# Mutating a minibinder against a DUF1492 domain-containing protein

The target is a DUF1492 domain-containing protein.

Target sequence: MDIRAKNYLQEVRELYLAAEQDEEVAQGYLLLAEKCKLKKYMELLEKARDKADQSAAVYNQRKQIVIEQIKELKYSVFVHVLMGIYVDFKMLKEIAYDEHISYQEVRGMHEPALKCFEEFHSDALDEWERGRH

Starting binder sequence: NNKGFEIQIDKKEEFLRALDELYKESDDEYEKALIEYVADEIQRALERVKRKKEAAERRGEDV

The two are predicted to dock like this:
């Protein structure tokens, strides 16, 4: 399935993973700075901390924009399915359990929900593709 | 074998390069051991992120 909305929404997870990686690096330098107490390690920690803070800010900004865009959709079940997959990183079976519907119903709603998002937010997707490519 | 490590790391992860340089400059056994431990932890974190990205791509195929 090659839906533009899917690629757009999946960037939230990509940004989350980048932020997680940068935080792990900053934690490593924090250990060095705490144990060795040398100016060179404090400087490296500061740089790693700044990068991790920037990555987290980028992730949170994109996440918040996407949450607002998903919540604008007309059908609440589409909102819950897309939030579960692309914001909360849930498996379809977990979404089905939480929504009290079958796995097959959730699976069948995924593509229609993406199409609904794509139609409603086509301008945002166009802008994103121009800036990305 | 450090060559292989540096080549992989230098292309993508300059922060591990900084640890390698600090390791080579140190003559303190405790400092060297700590640098190695931290570098190993960072490398494991990079591998976890890589695996999470690969799993997410496979999950996208379930739709």
């Amino acid at each position: 399935m090659d839906i533009r909305a899917k690629n757009y929404l999946q960037e939230v997870r990509e940004l989350y993973l980048a932020a997680e990686q940068d935080e792990e690096v900053a934690q490593g330098y924090l250990l060095l700075a705490e144990k060795c107490k040398l100016k060179k390690y404090m400087e490296l920690l500061e740089k790693a901390r700044d990068k991790a803070d920037q990555s987290a800010a980028v992730y949170n900004q994109r996440k918040q924009i996407v949450i607002e865009q998903i919540k604008e959709l007309k059908y609440s079940v589409f909102v819950h399915v897309l939030m579960g997959i692309y914001v909360d990183f849930k498996m379809l079976k977990e979404i089905a359990y939480d929504e009290h519907i079958s796995y097959q119903e959730v699976r069948g709603m995924h593509e229609p929900a993406l199409k609904c998002f794509e139609e409603f937010h086509s301008d945002a997707l166009d802008e994103w593709e121009r800036g990305r490519h | 074998n450090n060559k292989g490590f540096e080549i992989q790391i230098d292309k993508k992860e300059e922060f591990l390069r900084a640890l390698d340089e600090l390791y080579k400059e140190s003559d303190d056994e405790y400092e060297k051991a700590l640098i190695e431990y931290v570098a190993d932890e960072i490398q494991r974190a990079l591998e976890r992120v890589k695996r999470k990205k690969e799993a997410a791509e496979r999950r996208g195929e379930d739709v």

Every structure and every effect on binding described here comes from computation, not from experiment.

## 1. K53I + D62Y

At first look, K53I + D62Y seems binding-neutral in the prediction. In binder helix 2, Lys53 only grazes target Leu17, whereas Ile53 rests against target Arg13 and Tyr16. Loop position 62 stays marginal to target Arg107 with either side chain.

The binder also moves, losing its salt bridges to target Glu20 and Glu24 and the contact between its Ala56 and target Arg13. Gains and losses may cancel. The starting design remains the parent sequence, on which the next variant is built.

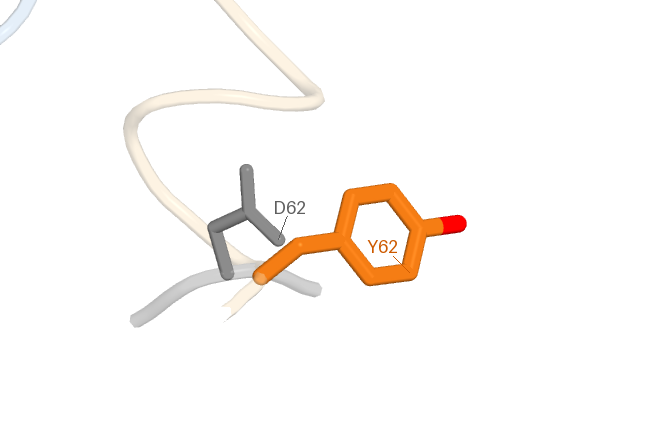
Binder mutation D62Y, with the old side chain gray and the new one orange; target residues are blue in close-ups, but none is near enough to appear here. The close-ups each come from a single predicted structure, whose polar contacts are dashed; the discussion ignores those that don't recur across predictions.

## 2. R59L + G60Y

R59L + G60Y is predicted to make the binder bind the target better. Arg59, in helix 2, touches target Met91 but also lies near the like charge of target Arg13. Leu59 has no lasting target contact. In the adjoining loop, Tyr60 keeps glycine's backbone hydrogen bond to target Lys6, adds packing against target Ile85, Leu92 and His110, and hydrogen-bonds to the backbone of target Lys90.

Both reduced repulsion and added packing could contribute, although binder Glu57 now approaches the like-charged target Glu14. This variant becomes the parent sequence.

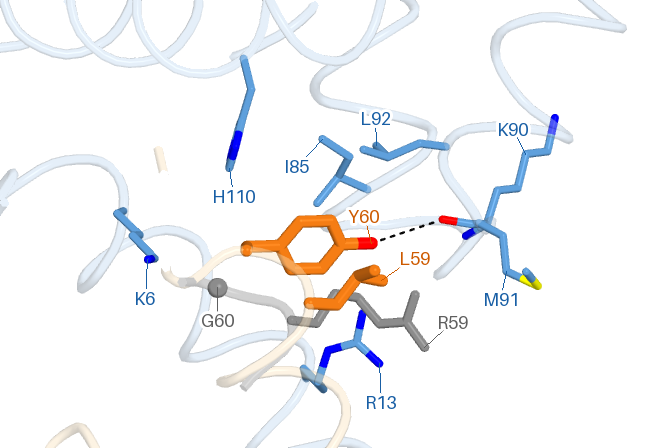
Binder mutations R59L + G60Y, with target Lys6, Arg13, Ile85, Lys90, Met91, Leu92 and His110.

## 3. K11Q + Y60K

With K11Q + Y60K applied, predicted binding is reduced. In helix 1, Gln11 gives up only a faint contact with target Lys51. Lys60 retains the backbone hydrogen bond and lies along target Lys6 and Gln10, but tyrosine's other contacts disappear and the binder repositions. Losing the aromatic packing is a plausible cause, though it is not tested alone. The parent sequence is kept.

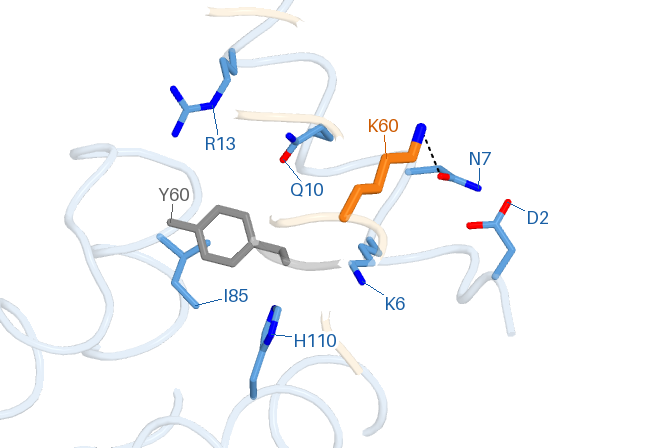
Binder mutation Y60K, with target residues including Lys6, Gln10, Ile85 and His110.

## 4. I35V + A56H

I35V + A56H seems to hurt modelled binding. Both positions lie in helix 2. Ile35 only brushes target Leu32 and Tyr41, while Val35 settles against Leu32. His56 preserves alanine's contact with target Arg13 and adds a hydrogen bond to it. These apparent gains do not explain the decline, and neither mutation is retained.

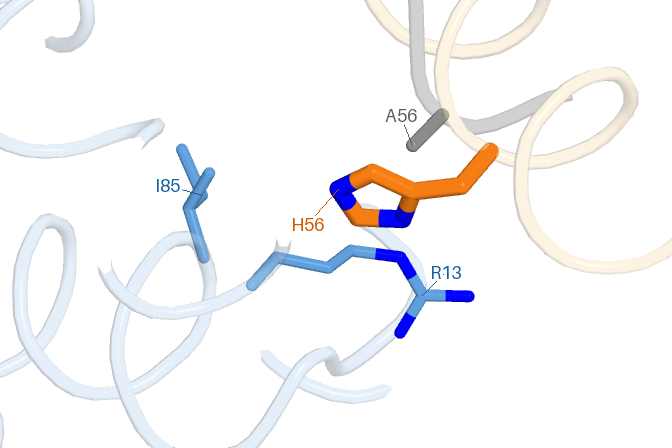
Binder mutation A56H, with target Arg13 and Ile85.

## 5. F5K + F15M

F5K + F15M is expected to make the design bind worse. In helix 1, Lys5 loses phenylalanine's slight contact with target Glu14. Phe15 reaches target Val25, Tyr29, Lys47 and Ala48, whereas Met15 keeps only Val25 and Tyr29, including the backbone hydrogen bond to the latter.

A flexible methionine may cover this surface less well than a broad ring. Elsewhere, binder Tyr60 loses target His110, and binder Glu57 moves away from target Glu14. The parent sequence stands.

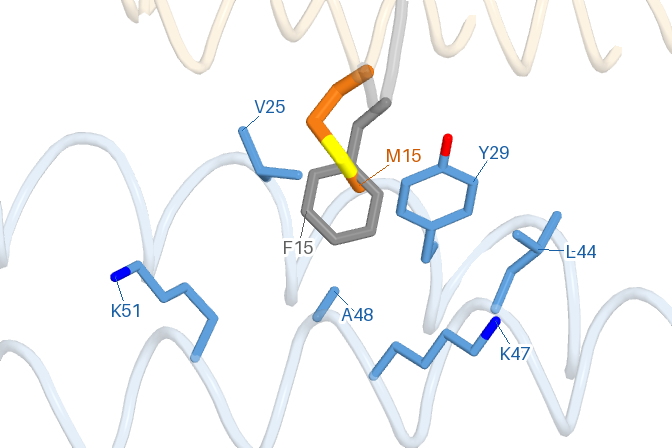
Binder mutation F15M, with target residues including Val25, Tyr29, Lys47 and Ala48.

## 6. G4F + I35Y

With G4F + I35Y applied, predicted binding is greatly enhanced. Gly4, in helix 1, has no stable contact, but Phe4 lies across target Gln10, Arg13, Glu14 and Leu17. Long polar side chains have nonpolar stems, so even a charged patch can accommodate a ring. In helix 2, Tyr35 turns isoleucine's marginal contacts with target Leu32 and Tyr41 into firm packing and hydrogen-bonds to Tyr41.

The binder resettles, bringing its Lys3 and Ile7 against target Glu14, with Lys3 forming a salt bridge. Binder Phe15 loses target Ala48 and its hydrogen bond to target Tyr29, and binder Leu19 leaves Tyr29. Anchoring at widely separated sites probably outweighs these losses, but neither mutation can take sole credit. This variant becomes the parent sequence.

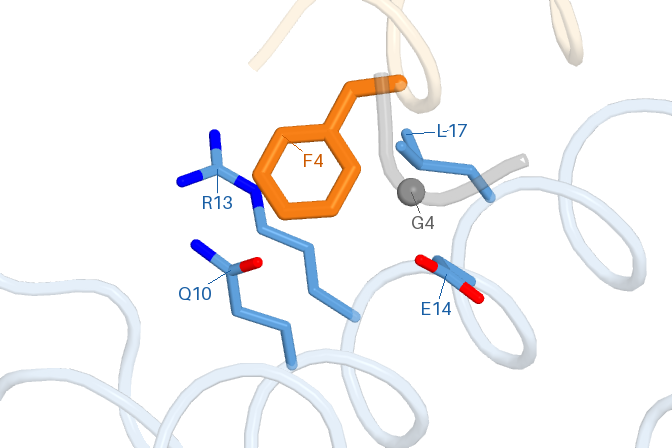
Binder mutation G4F, with the old binder overlaid on the new pose beside target Gln10, Arg13, Glu14 and Leu17.

## 7. F15L + L34T

F15L + L34T seems to hurt predicted binding severely. In the parent sequence, Phe15 covers target Val25, Gly28 and Tyr29, and Leu34 in helix 2 leans on target Lys35. The variant cannot be placed reliably, so its contacts are unknown. Both replacements are smaller, and threonine is also more polar and less suited to a helix, so poorer packing is a reasonable inference. Both are discarded.

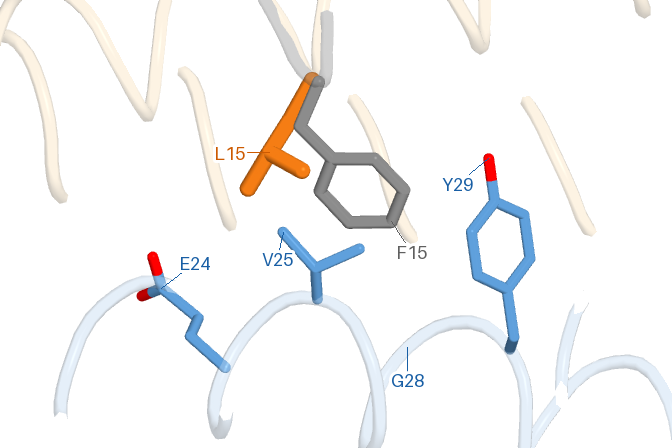
Binder mutation F15L, overlaid on the parent pose with target Glu24, Val25, Gly28 and Tyr29.

## 8. I7D + K12P

I7D + K12P is computed to make the design bind far worse. In helix 1, Ile7 contacts target Glu14, Leu17 and Ala18, while Lys12 hydrogen-bonds to target Gln21 and forms a salt bridge with target Glu24. No dependable complex emerges for the variant. Aspartate would bring negative charge near Glu14, and proline would remove the salt bridge and could distort the helix. The parent sequence is unchanged.

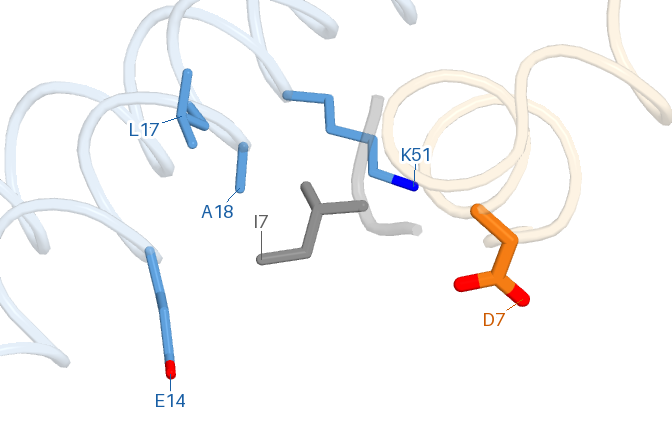
Binder mutation I7D, overlaid on the parent pose with target Glu14, Leu17, Ala18 and Lys51.

## 9. K12R + Y30S

With K12R + Y30S applied, predicted binding falls sharply. Arginine keeps the charge that binder Lys12 presents to target Glu24, but alters its geometry. Serine is probably too short to reproduce the hydrogen bond from Tyr30, in helix 2, to the backbone of target Lys35. Because the variant's placement is uncertain, the size of the loss remains unexplained. It is set aside.

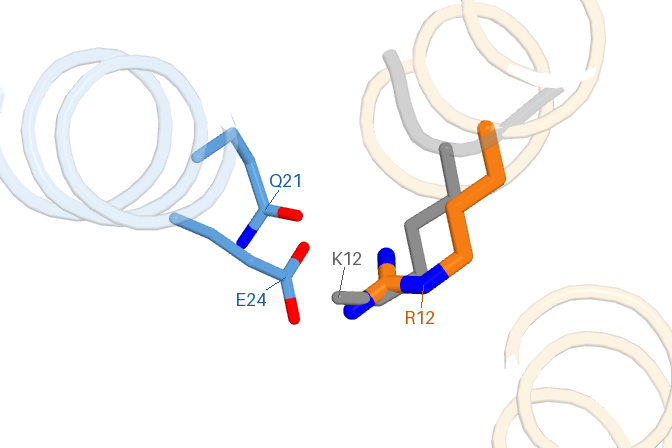
Binder mutation K12R, overlaid on the parent pose with target Gln21 and Glu24.

## 10. E31D + V38T

E31D + V38T appears very damaging to modelled binding. In helix 2, Glu31 forms a salt bridge with target Lys40, and Val38 skims target Gly28, Leu31 and Leu32. The variant has no well-defined bound arrangement. Aspartate may fall short of Lys40 despite keeping the charge, while threonine would present a hydroxyl to a nonpolar patch. Neither is carried forward.

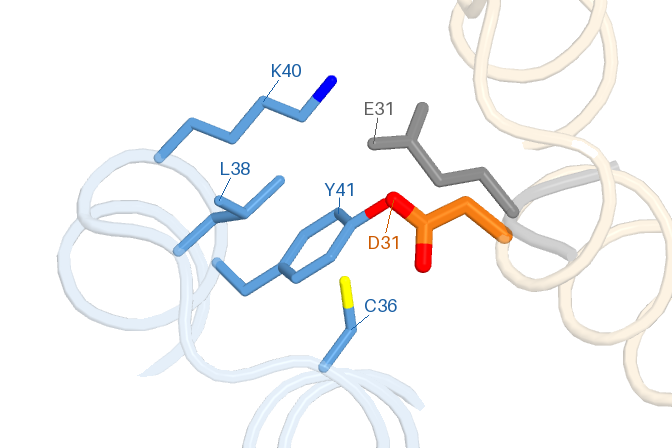
Binder mutation E31D, overlaid on the parent pose with target Cys36, Leu38, Lys40 and Tyr41.

## 11. K3N + K11R

K3N + K11R is predicted to make the design bind much worse. In helix 1, Asn3 still touches target Glu14, but a hydrogen bond replaces lysine's salt bridge. Arg11 preserves lysine's packing against target Gln21 and its salt bridge to target Asp22, and no longer sits close to the like charge of target Lys51. The lost salt bridge may contribute, but such modest changes hardly account for so large a decline. The parent sequence is retained.

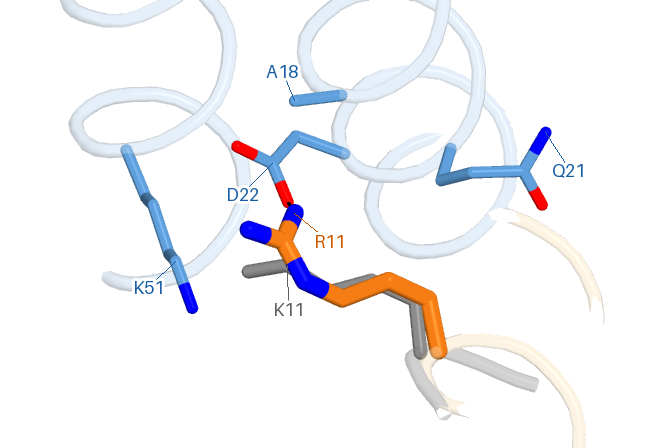
Binder mutation K11R, with target Ala18, Gln21, Asp22 and Lys51.

## 12. F15V + L19Y

With F15V + L19Y applied, computed binding is greatly reduced. Valine probably cannot span target Val25, Gly28 and Tyr29 as binder Phe15 does. One turn along helix 1, a bulky tyrosine replaces Leu19, which only grazes target Leu32. No trustworthy complex is obtained, suggesting that a ring at 19 does not substitute for one at 15. The variant is dropped.

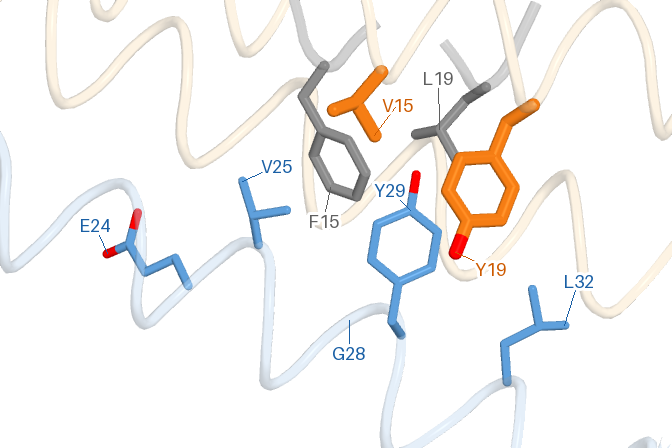
Binder mutations F15V + L19Y, with target Glu24, Val25, Gly28, Tyr29 and Leu32.

## 13. A18G + Y30F

A18G + Y30F seems to weaken predicted binding drastically. Binder Ala18 has little contact with target Tyr29, but glycine could destabilize helix 1 by freeing its backbone. Phe30 lacks the hydroxyl with which tyrosine can bond to the backbone of target Lys35. The variant's binding mode is unresolved, and this pair alone cannot separate the two effects. The parent sequence stays.

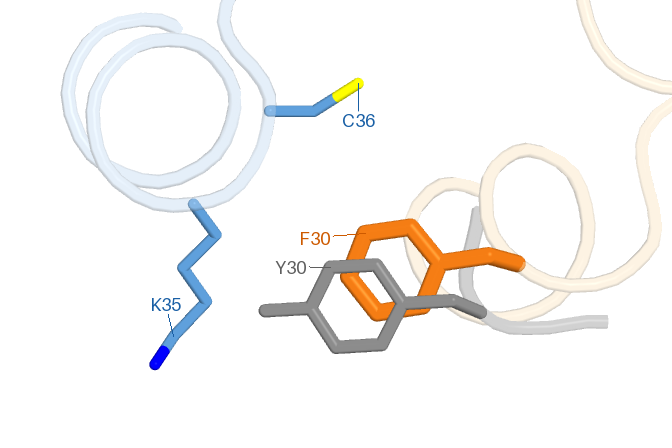
Binder mutation Y30F, with target Lys35 and Cys36.

## 14. Y30Q + E31W

Y30Q + E31W is expected to make the design bind far worse. In the parent sequence, these helix 2 neighbors engage the backbone of target Lys35 and the charge of target Lys40. Glutamine removes the ring at 30, and bulky, neutral tryptophan cannot form the salt bridge at 31. Either could matter, but the new contacts cannot be assigned reliably. Neither mutation is kept.

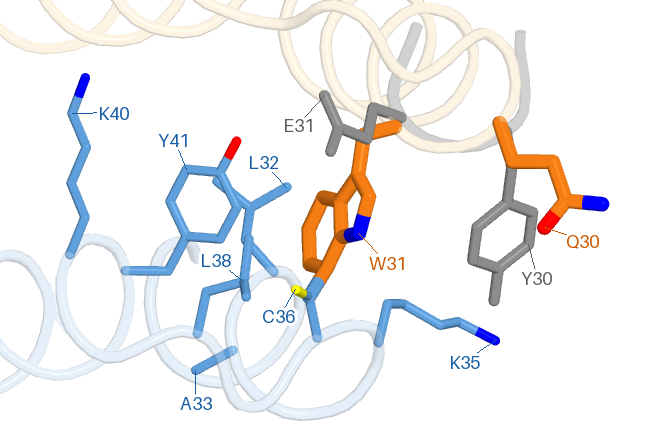
Binder mutations Y30Q + E31W, with target residues including Lys35, Cys36, Lys40 and Tyr41.

## 15. I7A + E31L

With I7A + E31L applied, predicted binding drops steeply. Alanine offers less surface than binder Ile7 to target Glu14, Leu17 and Ala18, and leucine cannot pair with target Lys40. Again, no credible bound structure emerges, and the variant is discarded. Repeated losses suggest that binder Ile7 and Glu31 both matter, although neither is mutated alone.

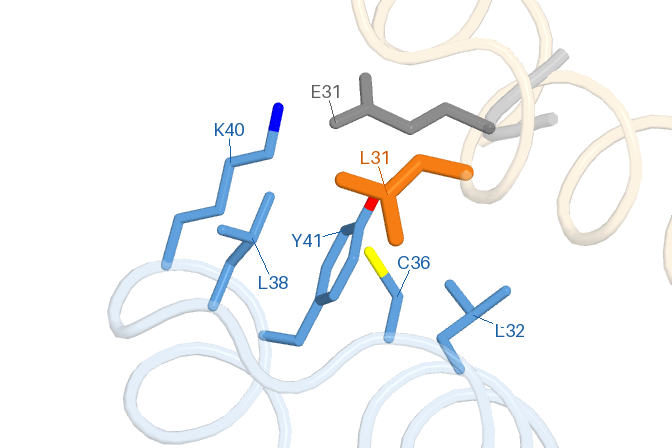
Binder mutation E31L, overlaid on the parent pose with target Leu32, Cys36, Leu38, Lys40 and Tyr41.

## 16. Y30F + Y35L

Y30F + Y35L seems to help predicted binding. In helix 2, Phe30 trades the hydrogen bond to target Lys35 for packing against that residue. Leu35 keeps target Leu32 but relinquishes target Tyr41. Binder Leu22 and Glu31 now contact Tyr41, with Glu31 supplying a hydrogen bond.

The smaller residue at 35 may let these side chains close in. The result also shows that Y30F is tolerable here, pointing to A18G or the sequence context in variant 13. This variant becomes the parent sequence.

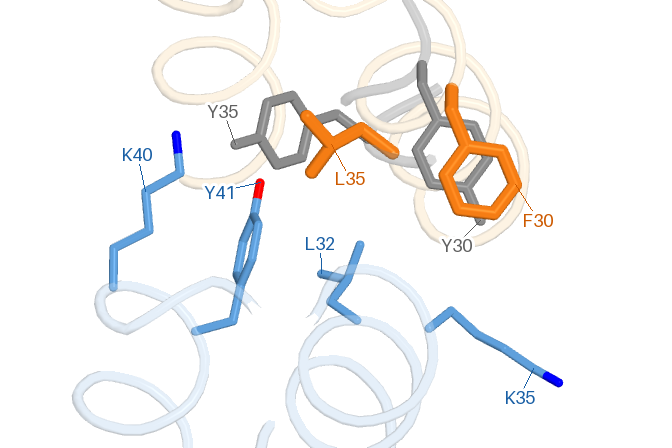
Binder mutations Y30F + Y35L, with target Leu32, Lys35, Lys40 and Tyr41.

## 17. K3E + Y37D

K3E + Y37D is computed to leave binding about the same. In helix 1, Glu3 replaces the salt bridge to target Glu14 with a like-charge encounter. In helix 2, Asp37 loses tyrosine's packing against target Leu31, and binder Phe30 also parts from target Lys35. These changes look unfavorable and do not explain the neutral outcome, which cautions against blaming variant 11 on the Lys3 salt bridge alone. The parent sequence is kept.

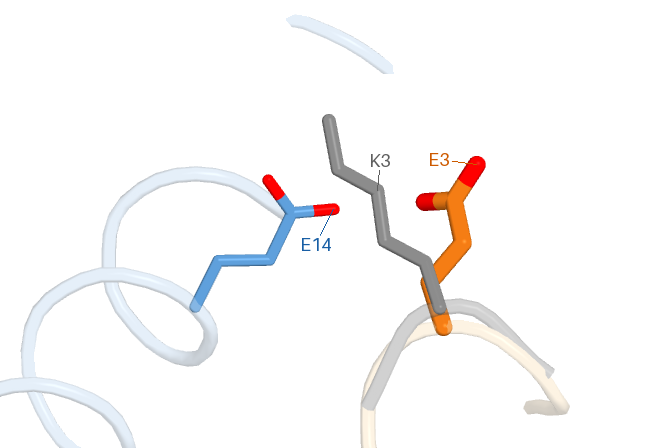
Binder mutation K3E, with target Glu14.

## 18. L19V + L35Y

With L19V + L35Y applied, predicted binding is strongly reduced. Binder Leu19 lightly touches target Leu32, and binder Leu35 sits firmly against it. The variant's own contacts are indeterminate. Valine may weaken helix 1, while Tyr35, acceptable in variant 6, may suit this context less well: variant 13 also combines it with Phe30. Neither mutation is adopted.

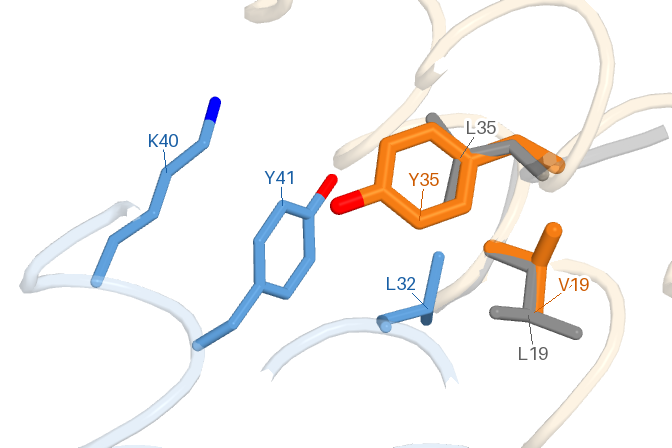
Binder mutations L19V + L35Y, overlaid on the parent pose with target Leu32, Lys40 and Tyr41.

## What the target wants from a binder

The best design is variant 16, which carries G4F + Y30F + I35L + R59L + G60Y and is predicted to bind far better than the start.

Final sequence: NNKFFEIQIDKKEEFLRALDELYKESDDEFEKALLEYVADEIQRALERVKRKKEAAERLYEDV

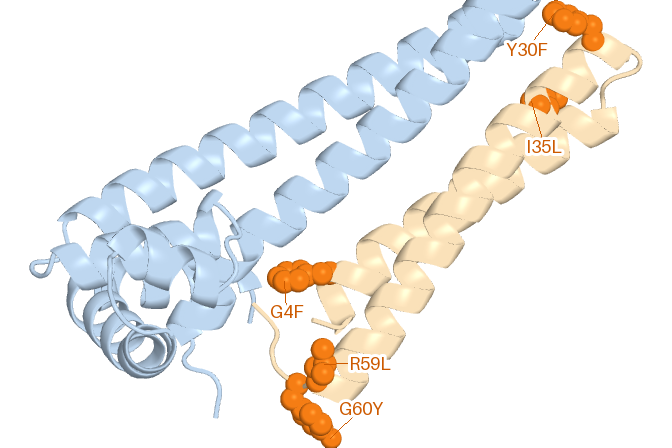
The final complex, with the target pale blue, the binder pale orange and side chains that differ from the start as orange spheres.

The predictions favor nonpolar packing from both binder helices, bordered by complementary charges. In helix 1, they favor aromatic Phe4 and aliphatic Ile7 around target Glu14 and Leu17, and a ring at 15 over target Val25, Gly28 and Tyr29. Between these anchors, binder Lys11 and Lys12 pair with target Asp22 and Glu24.

In helix 2, the favored arrangement places Phe30 and Leu34 against target Lys35, Leu35 and Val38 against target Leu32, and a full-length glutamate at 31 reaching target Lys40 and Tyr41. Binder Lys3 and Tyr37 appear more negotiable. Binder Tyr60 accompanies an early gain but is not among the final interface contacts.

Because the mutations come in pairs, individual preferences remain inferences. The predictions nevertheless argue against shrinking binder residues 7 or 15, shortening or neutralizing its Glu31, and introducing proline or glycine into the middle of helix 1.